Changing an antibody Fv against a DUF3846 protein

The target is a DUF3846 domain-containing protein from Bacillota: MKVVYVEPNKVAEIRNIDSGLKSMQKVVGGYIEAIYPFSDPVAIICNEEGKINSLELNRGLADDNGDLYEIIAGSFFICLARPDSEDFEGLTDELASKYLEIFKYPEVFMMENRKLVSLKWGKN

The starting binder is an antibody Fv: VH: EVQLVESGGGLVQPGGSLRLSCAASGFTIDDYDMTWVRQAPGKGLEWVSVIRTDGDTYYADSVKGRFTISRHNSKNTLFLQMNSLRAEDTAVYYCARVHFQRFLGVWGQGTTVTVSS VL: DIQMTQSPSSLSASVGDRVTITCRASQSVRRQGNWYQQKPGKAPKLLIFADRLLQTGAPSRFSGSGSGTDFTLTISSLQPEDFATYYCQQYPGKGRLTFGQGTKLEIK

Predicted starting complex, target first:
């Protein structure tokens, strides 16, 4: 299935992975967790214990004001999560392009004016 | 077709033991976290125990040290060994498959355990 | 440990009513609350997962929402077959599951 694959400190990439629980667990390096932060029918699949096991901070999730409310630790991927299906599926070309751009550049996290912010790097 | 069928319930005296079985068909049991959930008469659902895909096991505090969850992959069967049974263990026991989105989409029909003197 | 408190514990309503059942976790949990329907003598059935996603085959009159510690199940127009007991369920981690105490929905 086609996914957007995101590693800490690396540019995001489109990858094809085998469907199924064991394959997804290999990609994230442990038990998986699904997060649904977007209105599109997609899920972020990440390591359920990533922060507990001190995996490297990867990408931030921001609200409509641009404020970070979540940081994903460790490698993760984005896949299709249709509302009428229990199973995850490969992304369409359109959704893959969209989420590749959203997560393209690695991020560094810091405190600015007592607020947690992220800074993208590796652009041009 | 995905199915779970529990068996092994019955009447037992306090301090006794029972072993519940849950036969799975239509899927491979070690590909999912598998769980036991119980329901005392007229009461709500209570999570009992889980065995995870890597074999890690976890228990509710109310049963820890008395109950043992296990599975036999060649038989595609989940087990719950219940020792030192108490009256408060009286319930219908369900086995269920845990989806990786942490919901229980597949349940057995339940098997009844009655602990009474 | 996370405790789940459902409200109300029982509810009488008429066909056609709008019904809301609330579930509160004792600590902030991940945004993955699940709801089950159970009829007497039957195993529970999944109705809502991941706070708001409707299980395949569940009627569209059911909806869910969740934020932080508060989660709701809403039935927009109650039907005769909806009289049942409803449970919320959360995942605190490490394969563990936690259920609310249940809400019995009865016909008025």

The site includes the target's helical L21 and M24, a strand from I32 to I35 flanked by Y31 and Y36, and loops bearing E48, E86, D87 and F88. Target residues have no prefix, while binder residues carry H: or L: for the heavy or light chain, numbered sequentially rather than by an antibody scheme. All structures and outcomes here are computed, and none is confirmed by experiment. Each design makes one change to the parent sequence, the best so far.

L:T56, in CDR-L2, hydrogen-bonds to the backbone of D84. How does L:T56L affect binding to the target? Unfavourably: predicted binding suffers, and the parent sequence stays. The design has no reliable bound structure. Leucine lacks threonine's hydroxyl, so the loss of a polar contact is a plausible cause.

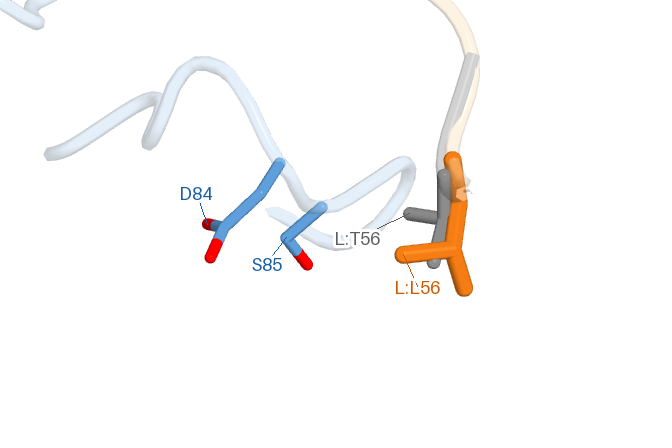
L:T56L is shown near D84 and S85, with the old side chain gray, the new one orange and the target's residues blue. Each close-up shows one of several predicted models, with close polar atoms joined by dashes; only those that persist from model to model count as bonds in the text.

H:D33, in CDR-H1, only grazes Y31. Hypothetically, would H:D33V make this binder worse or better? Worse, by prediction, so the change is dropped. The binder's placement becomes uncertain, and so faint an original contact does not explain why.

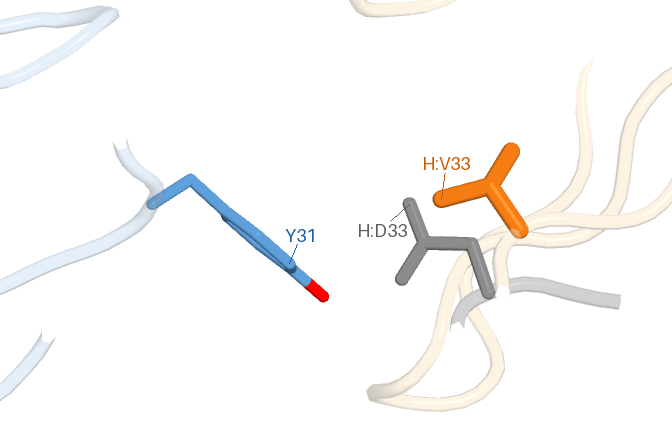
H:D33V is shown beside the target's Y31.

L:A50, in CDR-L2, rests against Y36. Would L:A50M likely compromise the binder's hold on the target? Yes, the hold is predicted to weaken, and alanine stays. No dependable pose emerges, but a long methionine may be too bulky where a methyl group already reaches the ring.

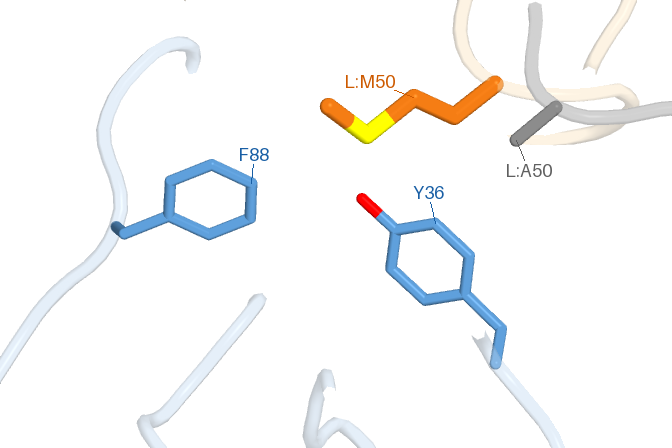
L:A50M is shown with the target's Y36 and F88.

H:R52, in CDR-H2, lies against Y31 and forms a salt bridge with E48. What is the effect of H:R52S? It is unfavourable: modelled binding suffers, and arginine is kept. The new contacts cannot be read with confidence. Serine is short and uncharged, so it probably gives up both the packing and the charge pairing.

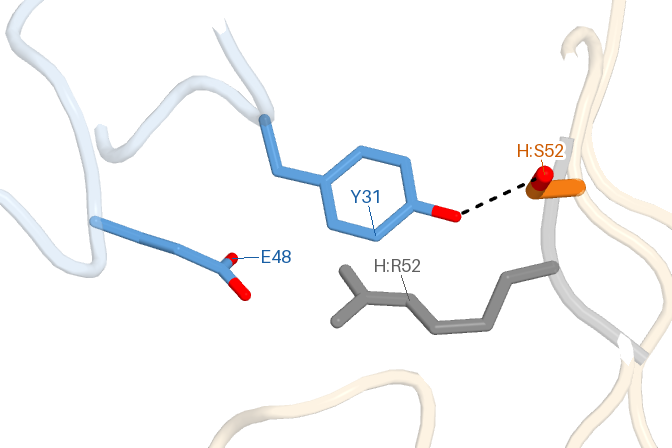
H:R52S is shown with the target's Y31 and E48.

L:Q55, in CDR-L2, hydrogen-bonds to E86. Would L:Q55N make for a worse binder or a better one? A worse one is predicted, and the parent sequence stands. The model settles on no clear arrangement. Asparagine keeps the amide but is one methylene shorter, which suggests that reach matters here.

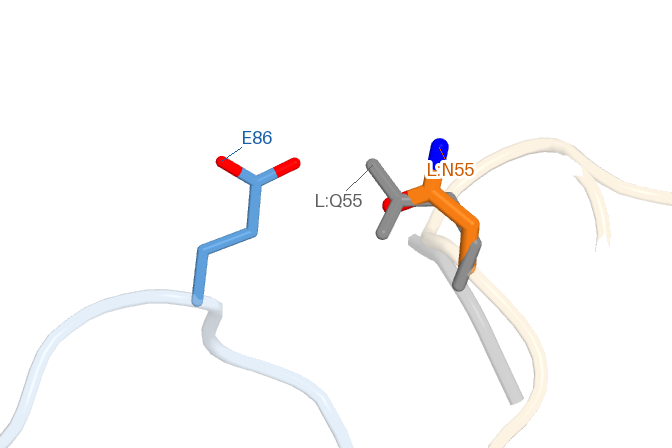
L:Q55N is shown beside the target's E86.

H:Q101, in CDR-H3, hydrogen-bonds to Y36 and the backbone of E86 while leaning on F88. Is H:Q101L likely to loosen the hold? Yes, the computed hold weakens, so leucine is set aside. There is no trustworthy pose to inspect. Leucine could suit aromatic neighbours, but its side chain cannot form hydrogen bonds, and that probably costs more than any packing returns.

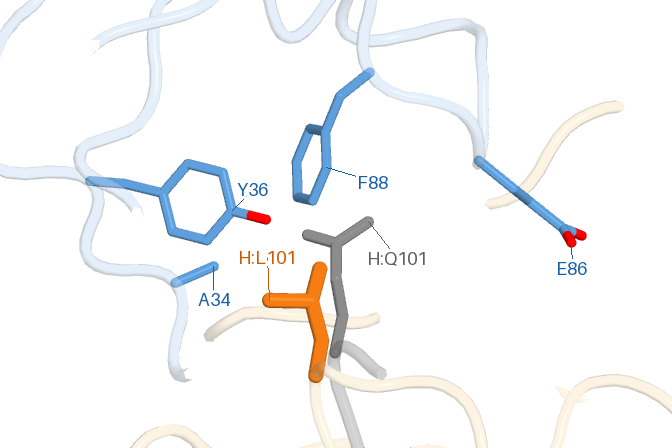
H:Q101L is laid onto the earlier design's pose, with the target's A34, Y36, E86 and F88.

H:H99, also in CDR-H3, sits against E86 and hydrogen-bonds to its backbone. How does binding respond to H:H99S? Unfavourably: it is predicted to suffer, and histidine remains. The bound arrangement is again uncertain. Serine can form hydrogen bonds, but may be too small to reach this loop or replace the ring's surface.

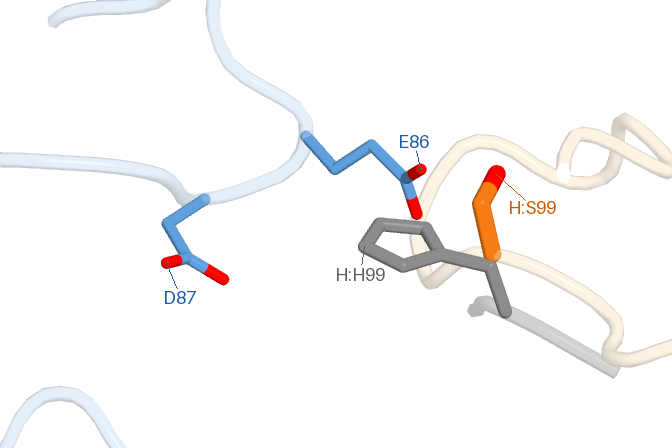
H:H99S is shown with the target's E86 and D87.

H:F100, in CDR-H3, nestles among L21, M24, I32 and F88. Hypothetically, would H:F100Y make binding worse or better? Better, the model predicts, and this design becomes the parent sequence. Tyrosine keeps those hydrophobic neighbours and adds a hydrogen bond to D87, the likely source of the gain. Elsewhere L:F49 comes to rest on E86, while L:Q32 loses its hydrogen bond to the A34 backbone and L:A50 and L:L53 no longer lie against Y36.

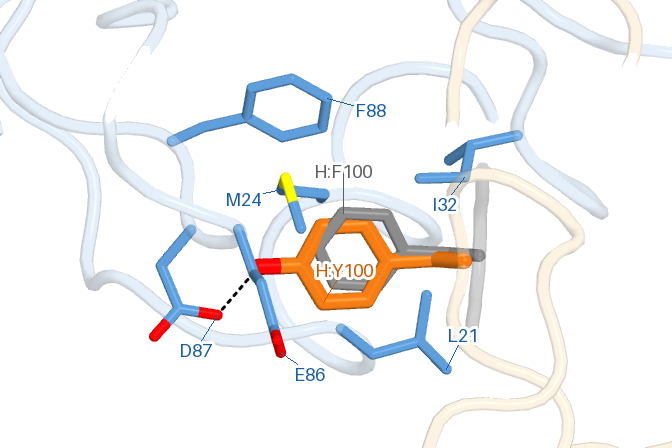
H:F100Y is shown among the target's L21, M24, I32, E86, D87 and F88.

In this parent sequence, L:R31 of CDR-L1 forms a salt bridge with E33. Would L:R31L likely compromise the hold? Unlikely; the predicted hold stays about the same, and the change is not carried forward. Leucine makes no lasting contact with the target, so the salt bridge appears to add little.

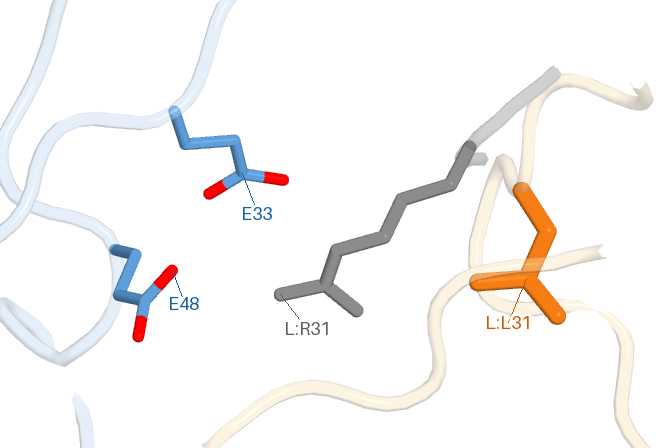
L:R31L is shown with the target's E33 and E48.

H:R102, in CDR-H3, hydrogen-bonds to the backbone of I32 and pairs its charge with E48. What does H:R102K do to binding? The effect is favourable: predicted binding improves, and the change joins H:F100Y in the parent sequence. Lysine keeps both interactions. L:R30 now meets I35 and L:A50 returns to Y36, while L:Y91 loses its hydrogen bond and packing with E48. The smaller charged group may fit more easily, though the contacts alone do not settle the reason.

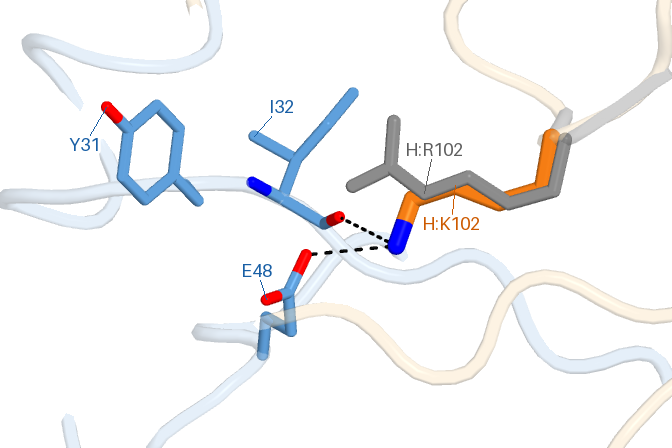
H:R102K is shown with the target's Y31, I32 and E48.

L:Q32, in CDR-L1, now just brushes A34. Would L:Q32M leave the binder worse or better? Neither, as predicted binding is about level, so glutamine stays. Methionine lies against I35 and Y36, but this added hydrophobic contact may only offset the loss of a polar side chain.

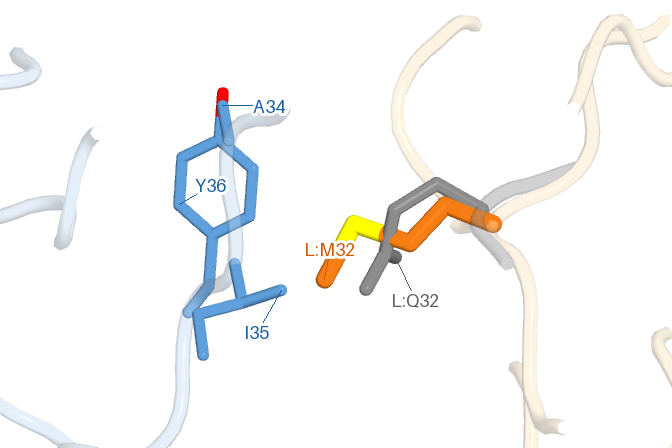
L:Q32M is shown with the target's A34, I35 and Y36.

L:R31 has no consistent target partner in the current parent sequence. Is L:R31N likely to weaken the hold? Unlikely; the modelled hold is much the same, and the parent sequence is retained. Asparagine touches Y36 and hydrogen-bonds to its backbone without evident benefit. Since leucine is also neutral here, this position seems to contribute little.

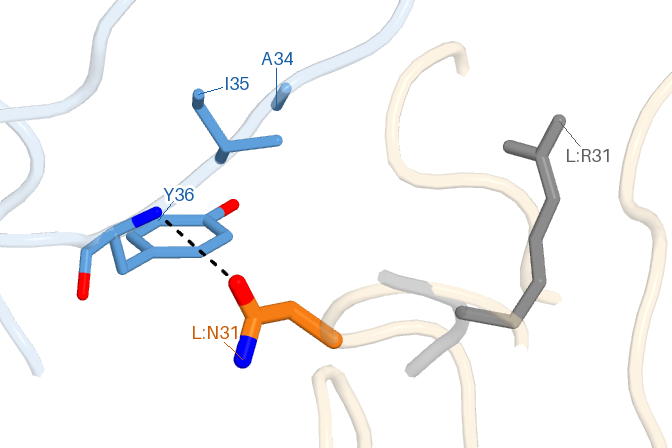
L:R31N is shown with the target's A34, I35 and Y36, the old binder laid onto the new pose.

H:Q101 still hydrogen-bonds to Y36 and the E86 backbone, and rests on F88. How does H:Q101R affect binding? Very favourably: predicted binding improves greatly, and arginine enters the parent sequence. It keeps glutamine's contacts, adds packing against Y36 and reaches the backbone of S85 with a hydrogen bond. Its long side chain offers surface to the aromatic rings, while its positive tip can donate hydrogen bonds to an acidic loop. That combination probably explains the contrast with leucine, which offers only the surface.

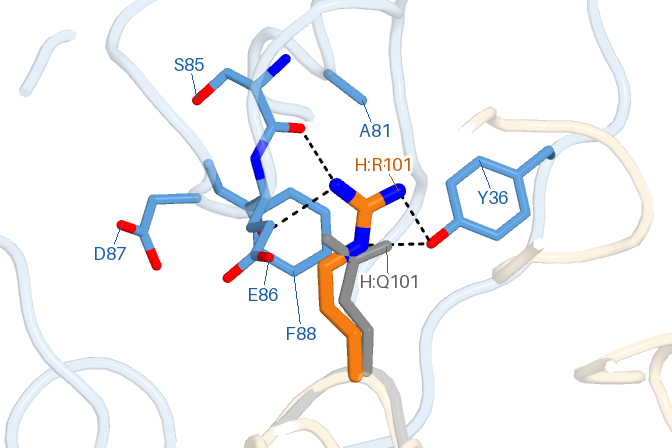
H:Q101R is shown with the target's Y36, A81, S85, E86, D87 and F88.

H:D31, in CDR-H1, forms a salt bridge with K22. Hypothetically, would H:D31N make binding worse or better? Neither, to judge by the prediction, and aspartate is kept. Asparagine hydrogen-bonds to K22, suggesting that a neutral polar partner serves about as well as a charged one.

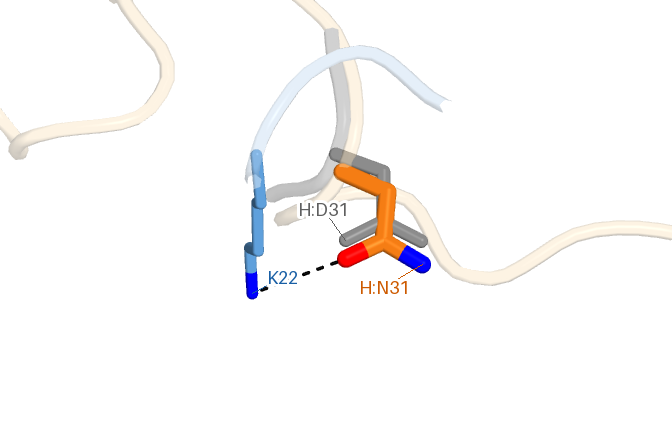
H:D31N is shown beside the target's K22.

H:Y100 sits among L21, M24, I32 and F88, and now hydrogen-bonds to the F88 backbone as well as D87. Would the reversal H:Y100F likely compromise the hold? Yes, the predicted hold is far weaker, so tyrosine stays. Phenylalanine keeps the hydrophobic contacts but loses the hydrogen bonds, and H:H99 also loses its hydrogen bond to D87. The side chains differ only by a hydroxyl, which points to that group as an anchor for this target loop.

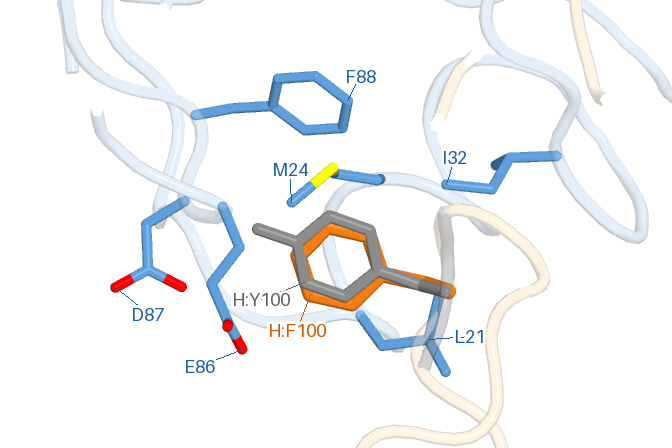
H:Y100F is shown among the target's L21, M24, I32, E86, D87 and F88.

L:F49, a framework residue, lies against E86. What is the effect of L:F49L? It is unfavourable: computed binding suffers, and phenylalanine remains. Leucine still touches E86 and L:K94 gains a salt bridge with E49, but H:H99 no longer rests on E86. The broad ring may support the packing around that glutamate better than a branched side chain does.

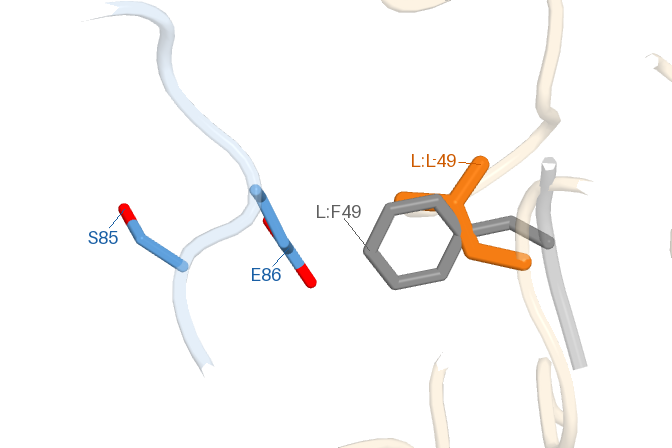
L:F49L is shown with the target's S85 and E86.

The best design overall carries H:F100Y/H:Q101R/H:R102K, keeps the starting light chain, and is predicted to bind far better than the start, with a confidently modelled interface: VH: EVQLVESGGGLVQPGGSLRLSCAASGFTIDDYDMTWVRQAPGKGLEWVSVIRTDGDTYYADSVKGRFTISRHNSKNTLFLQMNSLRAEDTAVYYCARVHYRKFLGVWGQGTTVTVSS VL: DIQMTQSPSSLSASVGDRVTITCRASQSVRRQGNWYQQKPGKAPKLLIFADRLLQTGAPSRFSGSGSGTDFTLTISSLQPEDFATYYCQQYPGKGRLTFGQGTKLEIK

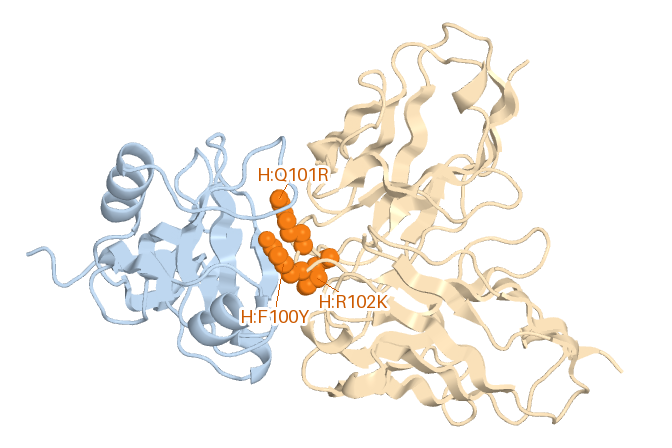
The whole final complex is shown with the target pale blue, the binder pale orange and the side chains that differ from the start as orange spheres.

The predictions favour a binder whose CDR-H3 combines packing with polar contacts. Position H:100 is best served by tyrosine, with its ring among L21, M24, I32 and F88 and its hydroxyl available to D87 and the F88 backbone. Position H:101 favours arginine, a long hydrogen-bond donor that lies against Y36 and F88 and reaches the backbone of S85 and E86. At H:102, lysine is preferred to arginine as the partner for E48 and the I32 backbone.

Around this core, the predictions favour keeping the positive H:R52 at Y31 and E48, the rings of H:H99 and L:F49 and the full-length amide of L:Q55 at E86, and a small L:A50 beside Y36. They argue against shortening the polar side chains at H:52, H:99 and L:55, removing the hydroxyl at H:100, or placing the tested hydrophobic residues at H:33, H:101 and L:56. Positions H:31, L:31 and L:32 tolerate the changes tried, and new contacts there bring no clear gain in predicted binding.